# A nanobody against the loop and strand surface of a PC4 domain protein

The binder covers a mixed surface on its target, a transcriptional coactivator p15 (PC4) C-terminal domain-containing protein from Roseobacteraceae. A largely basic loop near the N terminus meets the nanobody's CDR3, a nonpolar patch on the strands lies under CDR1, CDR2 and part of the framework, and a second basic loop meets CDR2. All structures and binding effects described here are computed, and none has been measured.

Target sequence: MIDLTKNRREVIRVRQREFNGQRIVDVRLFFPGADGEMCPSRKGLSVPLDRATDLADAIRAVTAQENVDDD

Starting nanobody: QVQLVETGGGLVQAGGSLRLSCAASGNISIFNILGWYRQAPGKQRELVAAISSDDMTSYADSVQGRFTISRDNAKNAVYLQMNSLTPEDTAVYFCNAFRNRDGNFASDIDYWGQGTQVTVSS

The two are predicted to dock like this:
């Protein structure tokens, strides 16, 4: 698993998991719990393992944009 | 700019219960993490219970099953229900609120209350 610092307390945790016999990549906000443990929040998403590279490519592509997208 | 004020502390016999309240002067729904810490004499402040903005909770092993953190966004309040108290729970209890505006690490802000004393007699 890989943690990306979001702020002084929270991290974005990227990890491979198994759910109902299927491999997934989970990207989720974690917060510090008691006793030094990092706890998952409900803010996140899971993608099937075979779509995780597509997500990474999309993130990379939008990072290269010169302008922001409208809502 | 947000003030936190703890109430509900006091003296209680072992086995008893207390409910701590933390009143915020502003909207608590903006905080990423709300929590209760405690500090006993001669010890470091420790996290007792935390609640995320989407109501995920965590408890210290020493209080698991006895304490419950909750919040009421409409009343801008955070609560700690403490049951089956023991003398080891004696401490000053502090409410904490943590906010970070997404996309700006320099905007991390902690707010702390002044604390409320909880004393559990044997």
């Amino acid at each position: 698993m890989i943690d990306l610092t979001k702020n002084r307390r929270e991290v974005i945790r990227v990890r491979q998991r198994e759910f109902n016999g299927q491999r997934i990549v989970d990207v989720r906000l974690f917060f510090p719990g008691a006793d030094g443990e990092m706890c998952p929040s409900r803010k996140g998403l899971s993608v099937p393992l075979d779509r995780a590279t597509d997500l990474a490519d999309a993130i990379r592509a939008v990072t290269a944009q010169e302008n922001v997208d409208d809502d | 700019q947000v003030q936190l004020v703890e109430t509900g502390g006091g003296l209680v016999q072992a086995g008893g219960s207390l409910r701590l309240s933390c009143a915020a002067s502003g909207n608590i729904s903006i905080f990423n993490i709300l929590g209760w810490y405690r500090q006993a004499p001669g010890k470091q402040r420790e996290l007792v219970a935390a609640i995320s903005s989407d109501d995920m909770t965590s408890y210290a092993d020493s209080v698991q099953g006895r304490f419950t953190i909750s919040r009421d966004n409409a009343k801008n309040a955070v609560y700690l229900q403490m049951n089956s108290l023991t003398p080891e729970d004696t401490a000053v209890y502090f409410c904490n609120a943590f906010r970070n505006r997404d996309g700006n690490f320099a905007s991390d802000i902690d707010y702390w209350g002044q604390g409320t004393q909880v004393t559990v007699s044997s």

Residues are numbered sequentially along each chain, without an antibody numbering scheme. On the target, the N-terminal loop runs from Lys6 to Glu10, the strand patch from Phe31 to Ala34, and the second loop from Ser41 to Lys43. Each mutant is made from and compared with the template, meaning the best design so far, which is initially the starting nanobody.

## CDR contacts with the basic loops and the strand patch

The first mutant is Phe105→Trp + Asp110→Trp, both in CDR3. In the template, Phe105 lies against target Thr5, Lys6 and Asn7, while Asp110 forms salt bridges with target Arg8 and Arg9. The mutant ranks far worse, and no reliable binding pose emerges. Losing an acid beside the arginines is a plausible cause, although the bulk of either tryptophan could contribute.

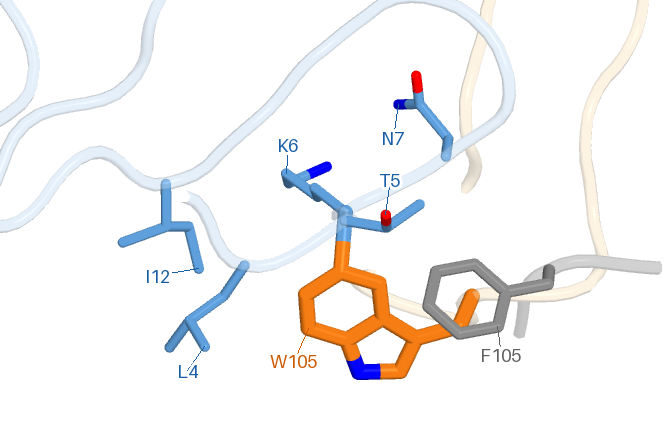
Binder Phe105→Trp is shown near target Thr5, Lys6 and Asn7, with the old side chain in gray, the new one in orange and target residues in blue. In every panel, a dashed line is a polar contact in that particular model; some don't hold up in repeat predictions, and the text doesn't count them.

Ile33→Tyr + Met56→Ala changes residues that share target Phe31. Ile33 in CDR1 also touches target Arg9 and Pro32, and Met56 in CDR2 also touches target Ser41 and Arg42. The pair is predicted to impair binding. The binder's placement becomes uncertain, perhaps because tyrosine crowds the patch or because alanine leaves part of it uncovered.

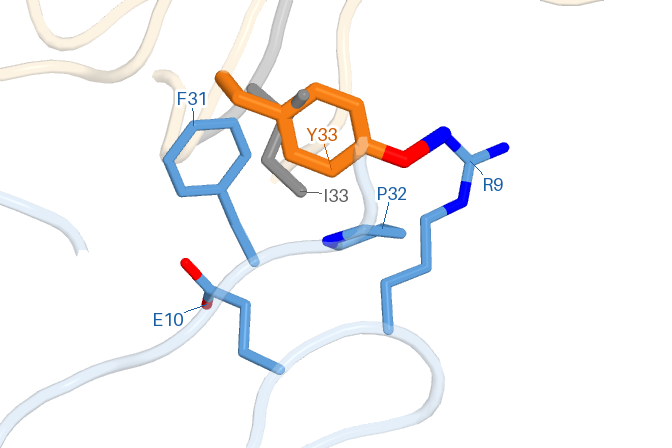
Binder Ile33→Tyr is shown with target Arg9, Glu10, Phe31 and Pro32.

Ile33→Lys alters only the CDR1 side chain that rests on target Arg9, Phe31 and Pro32. This mutant ranks far worse and cannot be placed with confidence. A positive charge probably suits neither the nonpolar rings nor the neighboring arginine.

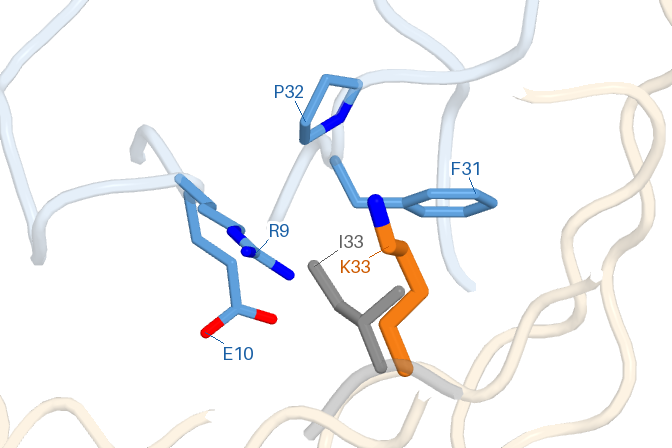
Binder Ile33→Lys appears beside target Arg9, Glu10, Phe31 and Pro32.

Asp54→Leu + Asp110→Ser replaces an acid at each basic loop. Asp54 in CDR2 lies against target Arg42 and hydrogen-bonds to the backbone of Arg42 and Lys43, while binder Asp110 pairs with target Arg8 and Arg9. Binding is predicted to be greatly impaired, and the model settles on no clear pose. Reduced charge complementarity is a likely reason, but the two replacements cannot be judged separately.

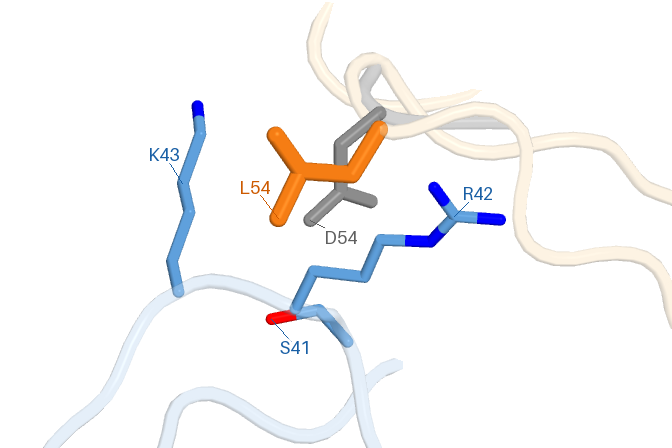
Binder Asp54→Leu is overlaid on the template's pose, next to target Ser41, Arg42 and Lys43.

Asn100→Ser shortens a polar CDR3 side chain that sits against target Asn7. The mutant ranks far better and becomes the template. Serine touches the same asparagine, so the contacts do not explain the gain. A smaller side chain may simply let the loop settle more easily.

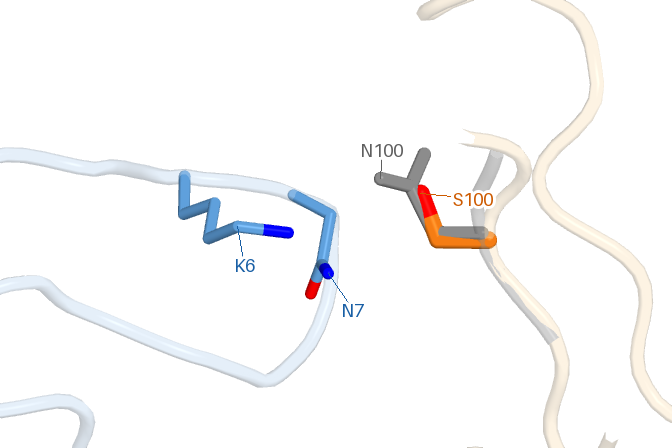
Binder Asn100→Ser is shown with target Lys6 and Asn7.

## The strand patch and its flanks

The next mutant is Ser58→Asn + Arg101→Asp. Ser58 in CDR2 rests on target Gly33 and hydrogen-bonds to the backbone of target Ala34, whereas Arg101 in CDR3 has no lasting contact with the target. The combination ranks worse. Asn58 keeps the serine's contacts, reaches target Cys39 and adds a hydrogen bond to target Glu37, while Asp101 remains unengaged. These contacts do not account for the decline, and they show that a better connected residue need not mean a better design.

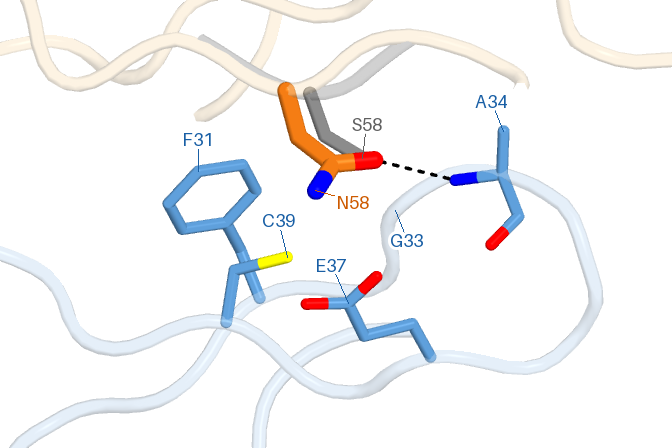
Binder Ser58→Asn is drawn among target Gly33, Ala34, Glu37 and Cys39.

Ile33→Asn + Asp108→Arg involves both CDR1 and CDR3. Ile33 covers target Arg9, Phe31 and Pro32, and Asp108 holds target Arg8 through a salt bridge, packing and backbone hydrogen bonds. The replacements are predicted to impair binding severely. No dependable pose remains, which could reflect repulsion between the new arginine and the basic loop, a polar amide on the nonpolar patch, or both.

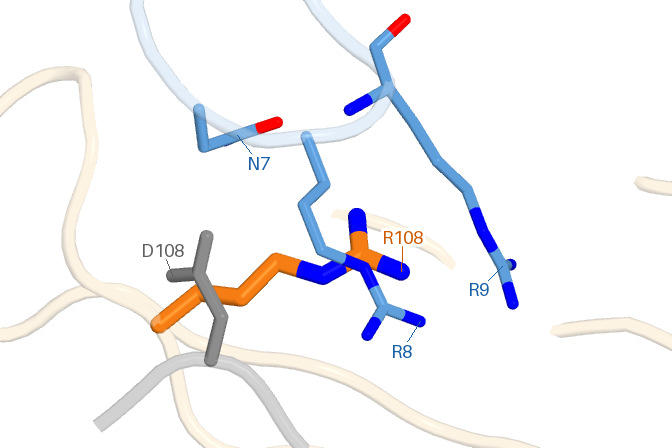
Binder Asp108→Arg is shown beside target Asn7, Arg8 and Arg9.

In Ile33→Leu + Ser52→Tyr, both original residues touch target Phe31, Ser52 from CDR2 and Ile33 from CDR1, where it also meets target Arg9 and Pro32. This mutant ranks better, and both replacements enter the template. Leu33 stays on target Phe31 and Pro32 but leaves Arg9. Tyr52 spreads across target Glu10, Phe31, Ser41 and Lys43 and hydrogen-bonds to Glu10. Its ring appears to fill space between the two target loops that serine cannot span.

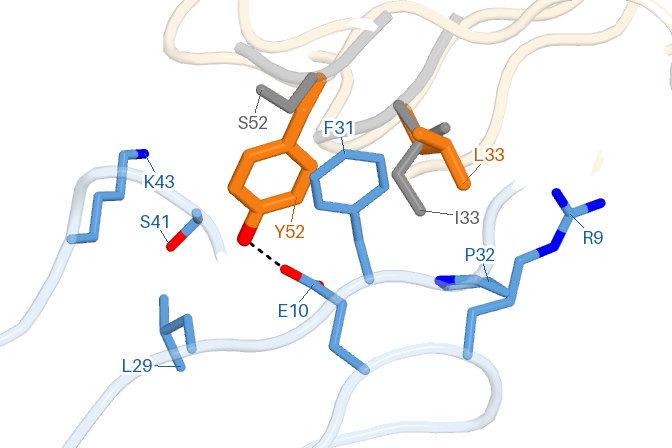
Binder Ile33→Leu + Ser52→Tyr is shown with target Arg9, Glu10, Phe31, Pro32, Ser41 and Lys43.

## The N-terminal loop and the space between the loops

Asn96→Lys + Phe105→Glu places opposite charges in CDR3. Asn96 hydrogen-bonds to target Arg9, and Phe105 now lies against target Thr5 and Asn7. The result ranks far worse, with no trustworthy pose. Lysine may be repelled by the arginine, though this mutant alone cannot distinguish that from the loss of the aromatic ring.

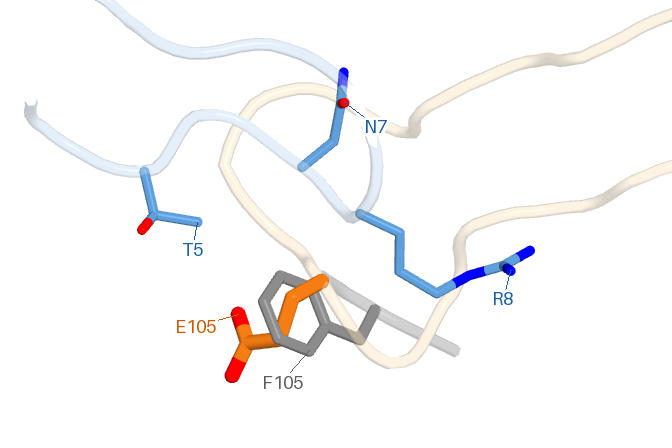
Binder Phe105→Glu is overlaid on the template's pose, near target Thr5, Asn7 and Arg8.

Ser53→Ala + Ser100→Asp changes a CDR2 serine that hydrogen-bonds to target Lys43 and the CDR3 serine that rests on target Asn7. Together they are predicted to impair binding. Ala53 only grazes the lysine, while binder Asp54 gains contact with target Ser41. Asp100 forms a salt bridge with target Lys6 and a hydrogen bond to Asn7, but also comes close to target Glu10. That like charge, or the bond lost at position 53, may outweigh the new interactions.

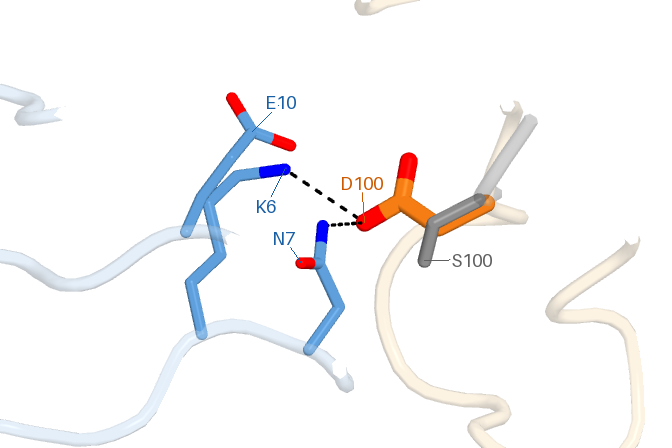
Binder Ser100→Asp appears with target Lys6, Asn7 and Glu10.

Phe105→Glu is next made alone, replacing the ring that touches target Thr5 and Asn7. It ranks about level with the template, which keeps its phenylalanine. Glu105 merely brushes target Lys6, and binder Ser100 gains a hydrogen bond to target Asn7. The ring therefore seems dispensable, which points to Asn96→Lys as the likely source of the large decline when the two are combined.

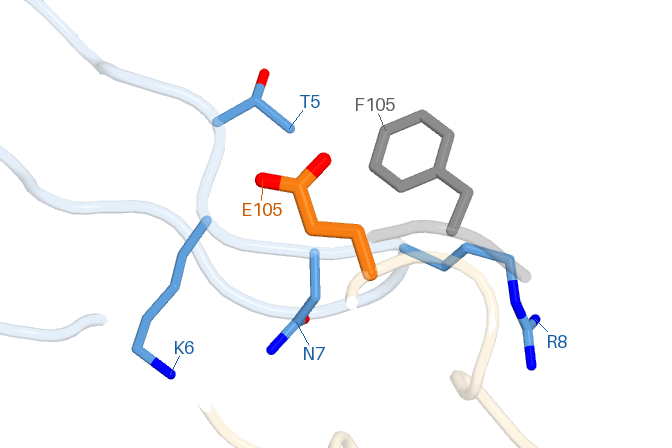
Binder Phe105→Glu is shown with target Thr5, Lys6, Asn7 and Arg8.

Tyr52→Ser restores the starting residue in place of the tyrosine that spans target Glu10, Phe31, Ser41 and Lys43. The reversion ranks worse. Serine reaches only target Phe31, although binder Leu33 now touches target Arg9 and binder Asp54 bonds to the backbone of target Lys43. This isolates a benefit from Tyr52, probably through its broad packing and its hydrogen bond, and leaves the separate value of Leu33 open.

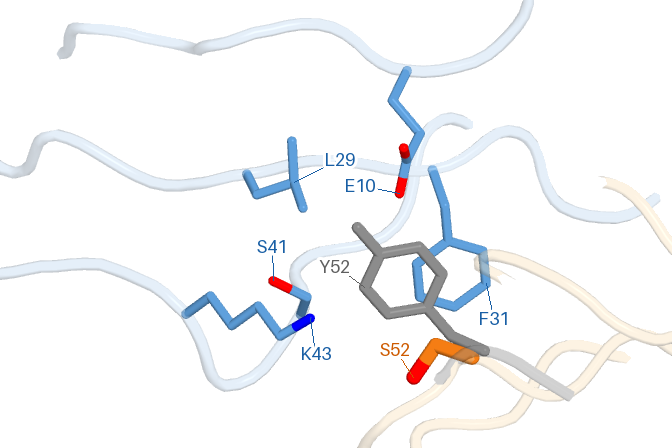
Binder Tyr52→Ser is drawn among target Glu10, Leu29, Phe31, Ser41 and Lys43.

Ser100→Thr + Gly103→Ile introduces branched side chains into CDR3. Ser100 lies on target Asn7, and Gly103 makes no persistent target contact. A large impairment of binding is predicted, and the pose is unresolved. Threonine may crowd the asparagine, or the loop may need a backbone conformation that glycine adopts more readily than isoleucine.

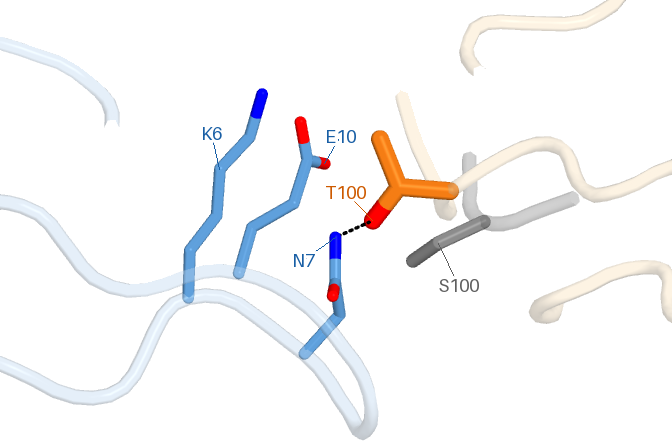
Binder Ser100→Thr is shown near target Lys6, Asn7 and Glu10.

Phe98→Trp + Asp108→Val alters the CDR3 ring that lies along target Asn7, Arg8 and Arg9, together with the acid that pairs with Arg8 and bonds to its backbone. This mutant ranks far worse and yields no reliable complex. Valine cannot reproduce the polar interactions of a carboxylate, and tryptophan may be too large for the site, so either could be responsible.

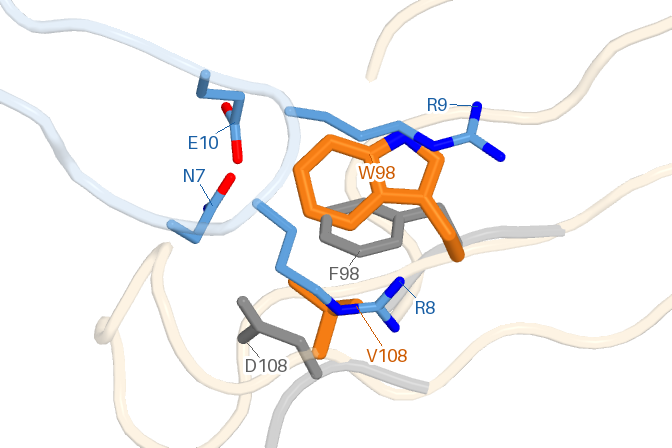
Binder Phe98→Trp + Asp108→Val is overlaid on the template's pose, with target Asn7, Arg8, Arg9 and Glu10.

Phe98→Asp + Asp108→Tyr exchanges the chemistry of the same positions, putting an acid where the ring meets target Asn7 to Arg9 and a ring where the acid meets target Arg8. The exchange is predicted to impair binding sharply. The binder has no well-defined placement, suggesting that the location of the ring and the charge matters even when net charge is preserved.

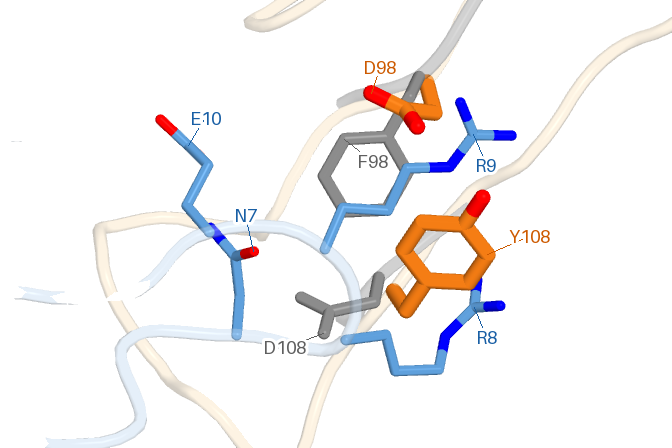
Binder Phe98→Asp + Asp108→Tyr is overlaid on the template's pose, beside target Asn7, Arg8, Arg9 and Glu10.

## The CDR2 rim and the CDR3 face

Ser53→Lys + Asp55→Glu lies opposite the second basic loop, where Ser53 hydrogen-bonds to target Lys43 and Asp55 lightly touches target Arg42. The mutant ranks far worse. Lys53 lies against target Lys43 without the hydrogen bond, and Glu55 remains marginal. Setting one lysine against another is the likelier cause, although it is not tested alone.

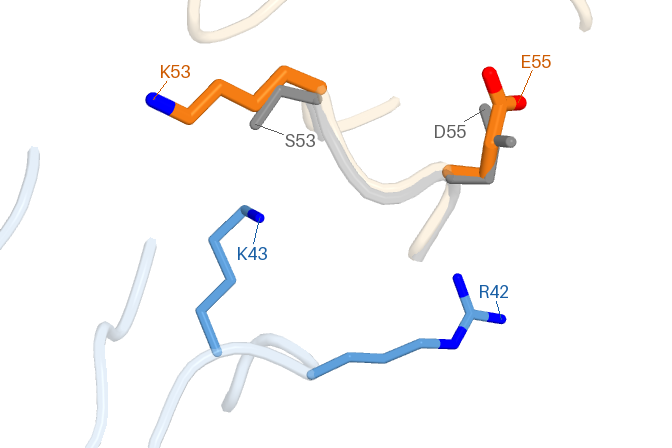
Binder Ser53→Lys + Asp55→Glu is shown with target Arg42 and Lys43.

Tyr59→Leu + Arg101→Glu changes peripheral residues. Tyr59 in CDR2 skims target Ala34 and Asp35, and Arg101 in CDR3 has no stable partner on the target. The pair is predicted to improve binding, and both replacements join the template. Leu59 is as marginal as the tyrosine and Glu101 makes no lasting contact, so direct interactions do not explain the result. A more negative binder might suit this basic surface, but the earlier mutant containing Arg101→Asp ranks worse, so added negative charge is no guarantee.

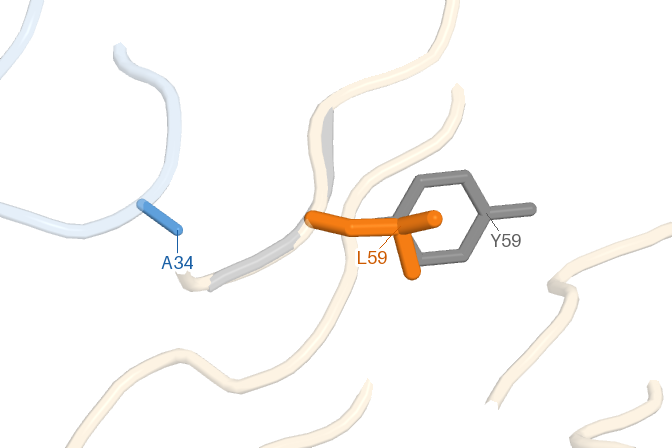
Binder Tyr59→Leu is shown beside target Ala34.

Phe98→Leu substitutes a smaller aliphatic side chain for the CDR3 ring that covers target Asn7, Arg8 and Arg9. It ranks far worse. Leu98 retains only target Arg9, binder Asn32 loses its hold on target Glu10, and framework Tyr37 loses a hydrogen bond to target Arg9. New contacts from binder Ser100 and Asp108 to target Arg9, and from binder Asp102 to target Lys6, do not compensate. The flat ring probably seats the target loop in a way that supports the surrounding interactions.

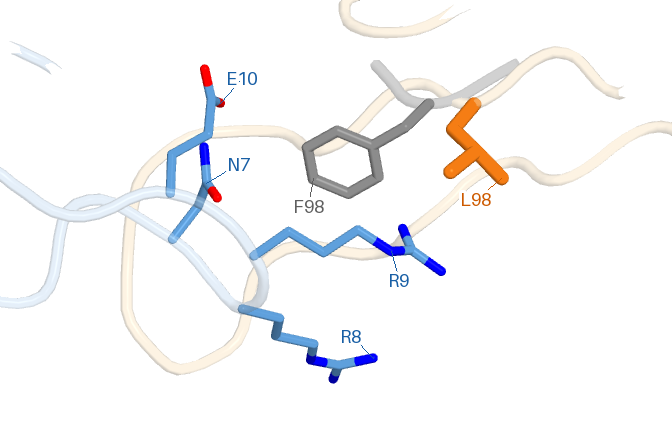
Binder Phe98→Leu is shown with target Asn7, Arg8, Arg9 and Glu10.

## The interface as a whole

The best design carries Ile33→Leu + Ser52→Tyr + Tyr59→Leu + Asn100→Ser + Arg101→Glu. It ranks far better than the starting nanobody, and its interface is predicted with confidence.

Final nanobody: QVQLVETGGGLVQAGGSLRLSCAASGNISIFNLLGWYRQAPGKQRELVAAIYSDDMTSLADSVQGRFTISRDNAKNAVYLQMNSLTPEDTAVYFCNAFRSEDGNFASDIDYWGQGTQVTVSS

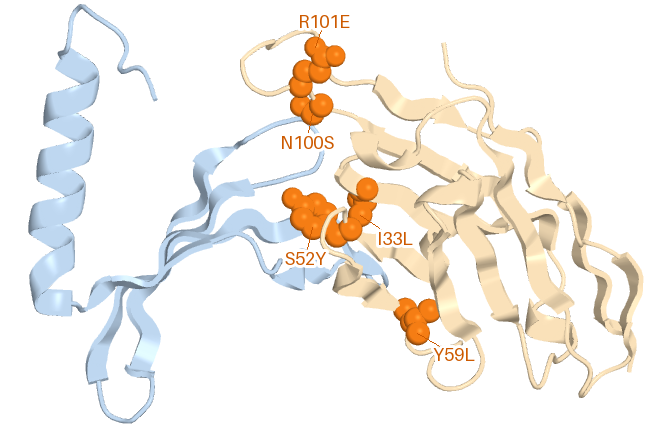
The whole final complex is shown with the target in pale blue, the binder in pale orange and the side chains that differ from the start as orange spheres.

At the target's N-terminal loop, the predictions favor an aromatic ring surrounded by acidic and small polar side chains. Binder Phe98 lies along target Asn7 to Arg9, and leucine is no substitute. Serine is strongly preferred to asparagine at binder position 100. Binder Asn96, Asp108 and Asp110 engage target Arg8 or Arg9 and appear worth keeping, although they are changed only in double mutants. Binder Phe105 is more tolerant and accepts glutamate.

Around target Phe31, the predictions favor tyrosine at binder position 52, reaching both loops, with leucine or isoleucine at position 33 and Met56 retained alongside. At target Arg42 and Lys43, the better designs keep the short hydrogen-bonding side chains of binder Ser53 and Asp54.

The predictions chiefly disfavor positive charge facing the basic loops, as seen directly for binder position 33 and suggested by paired replacements at 53, 96 and 108. Mutants that remove the interface acids or add bulk within CDR3 also rank poorly. New acids need careful placement, because the otherwise basic N-terminal loop includes target Glu10.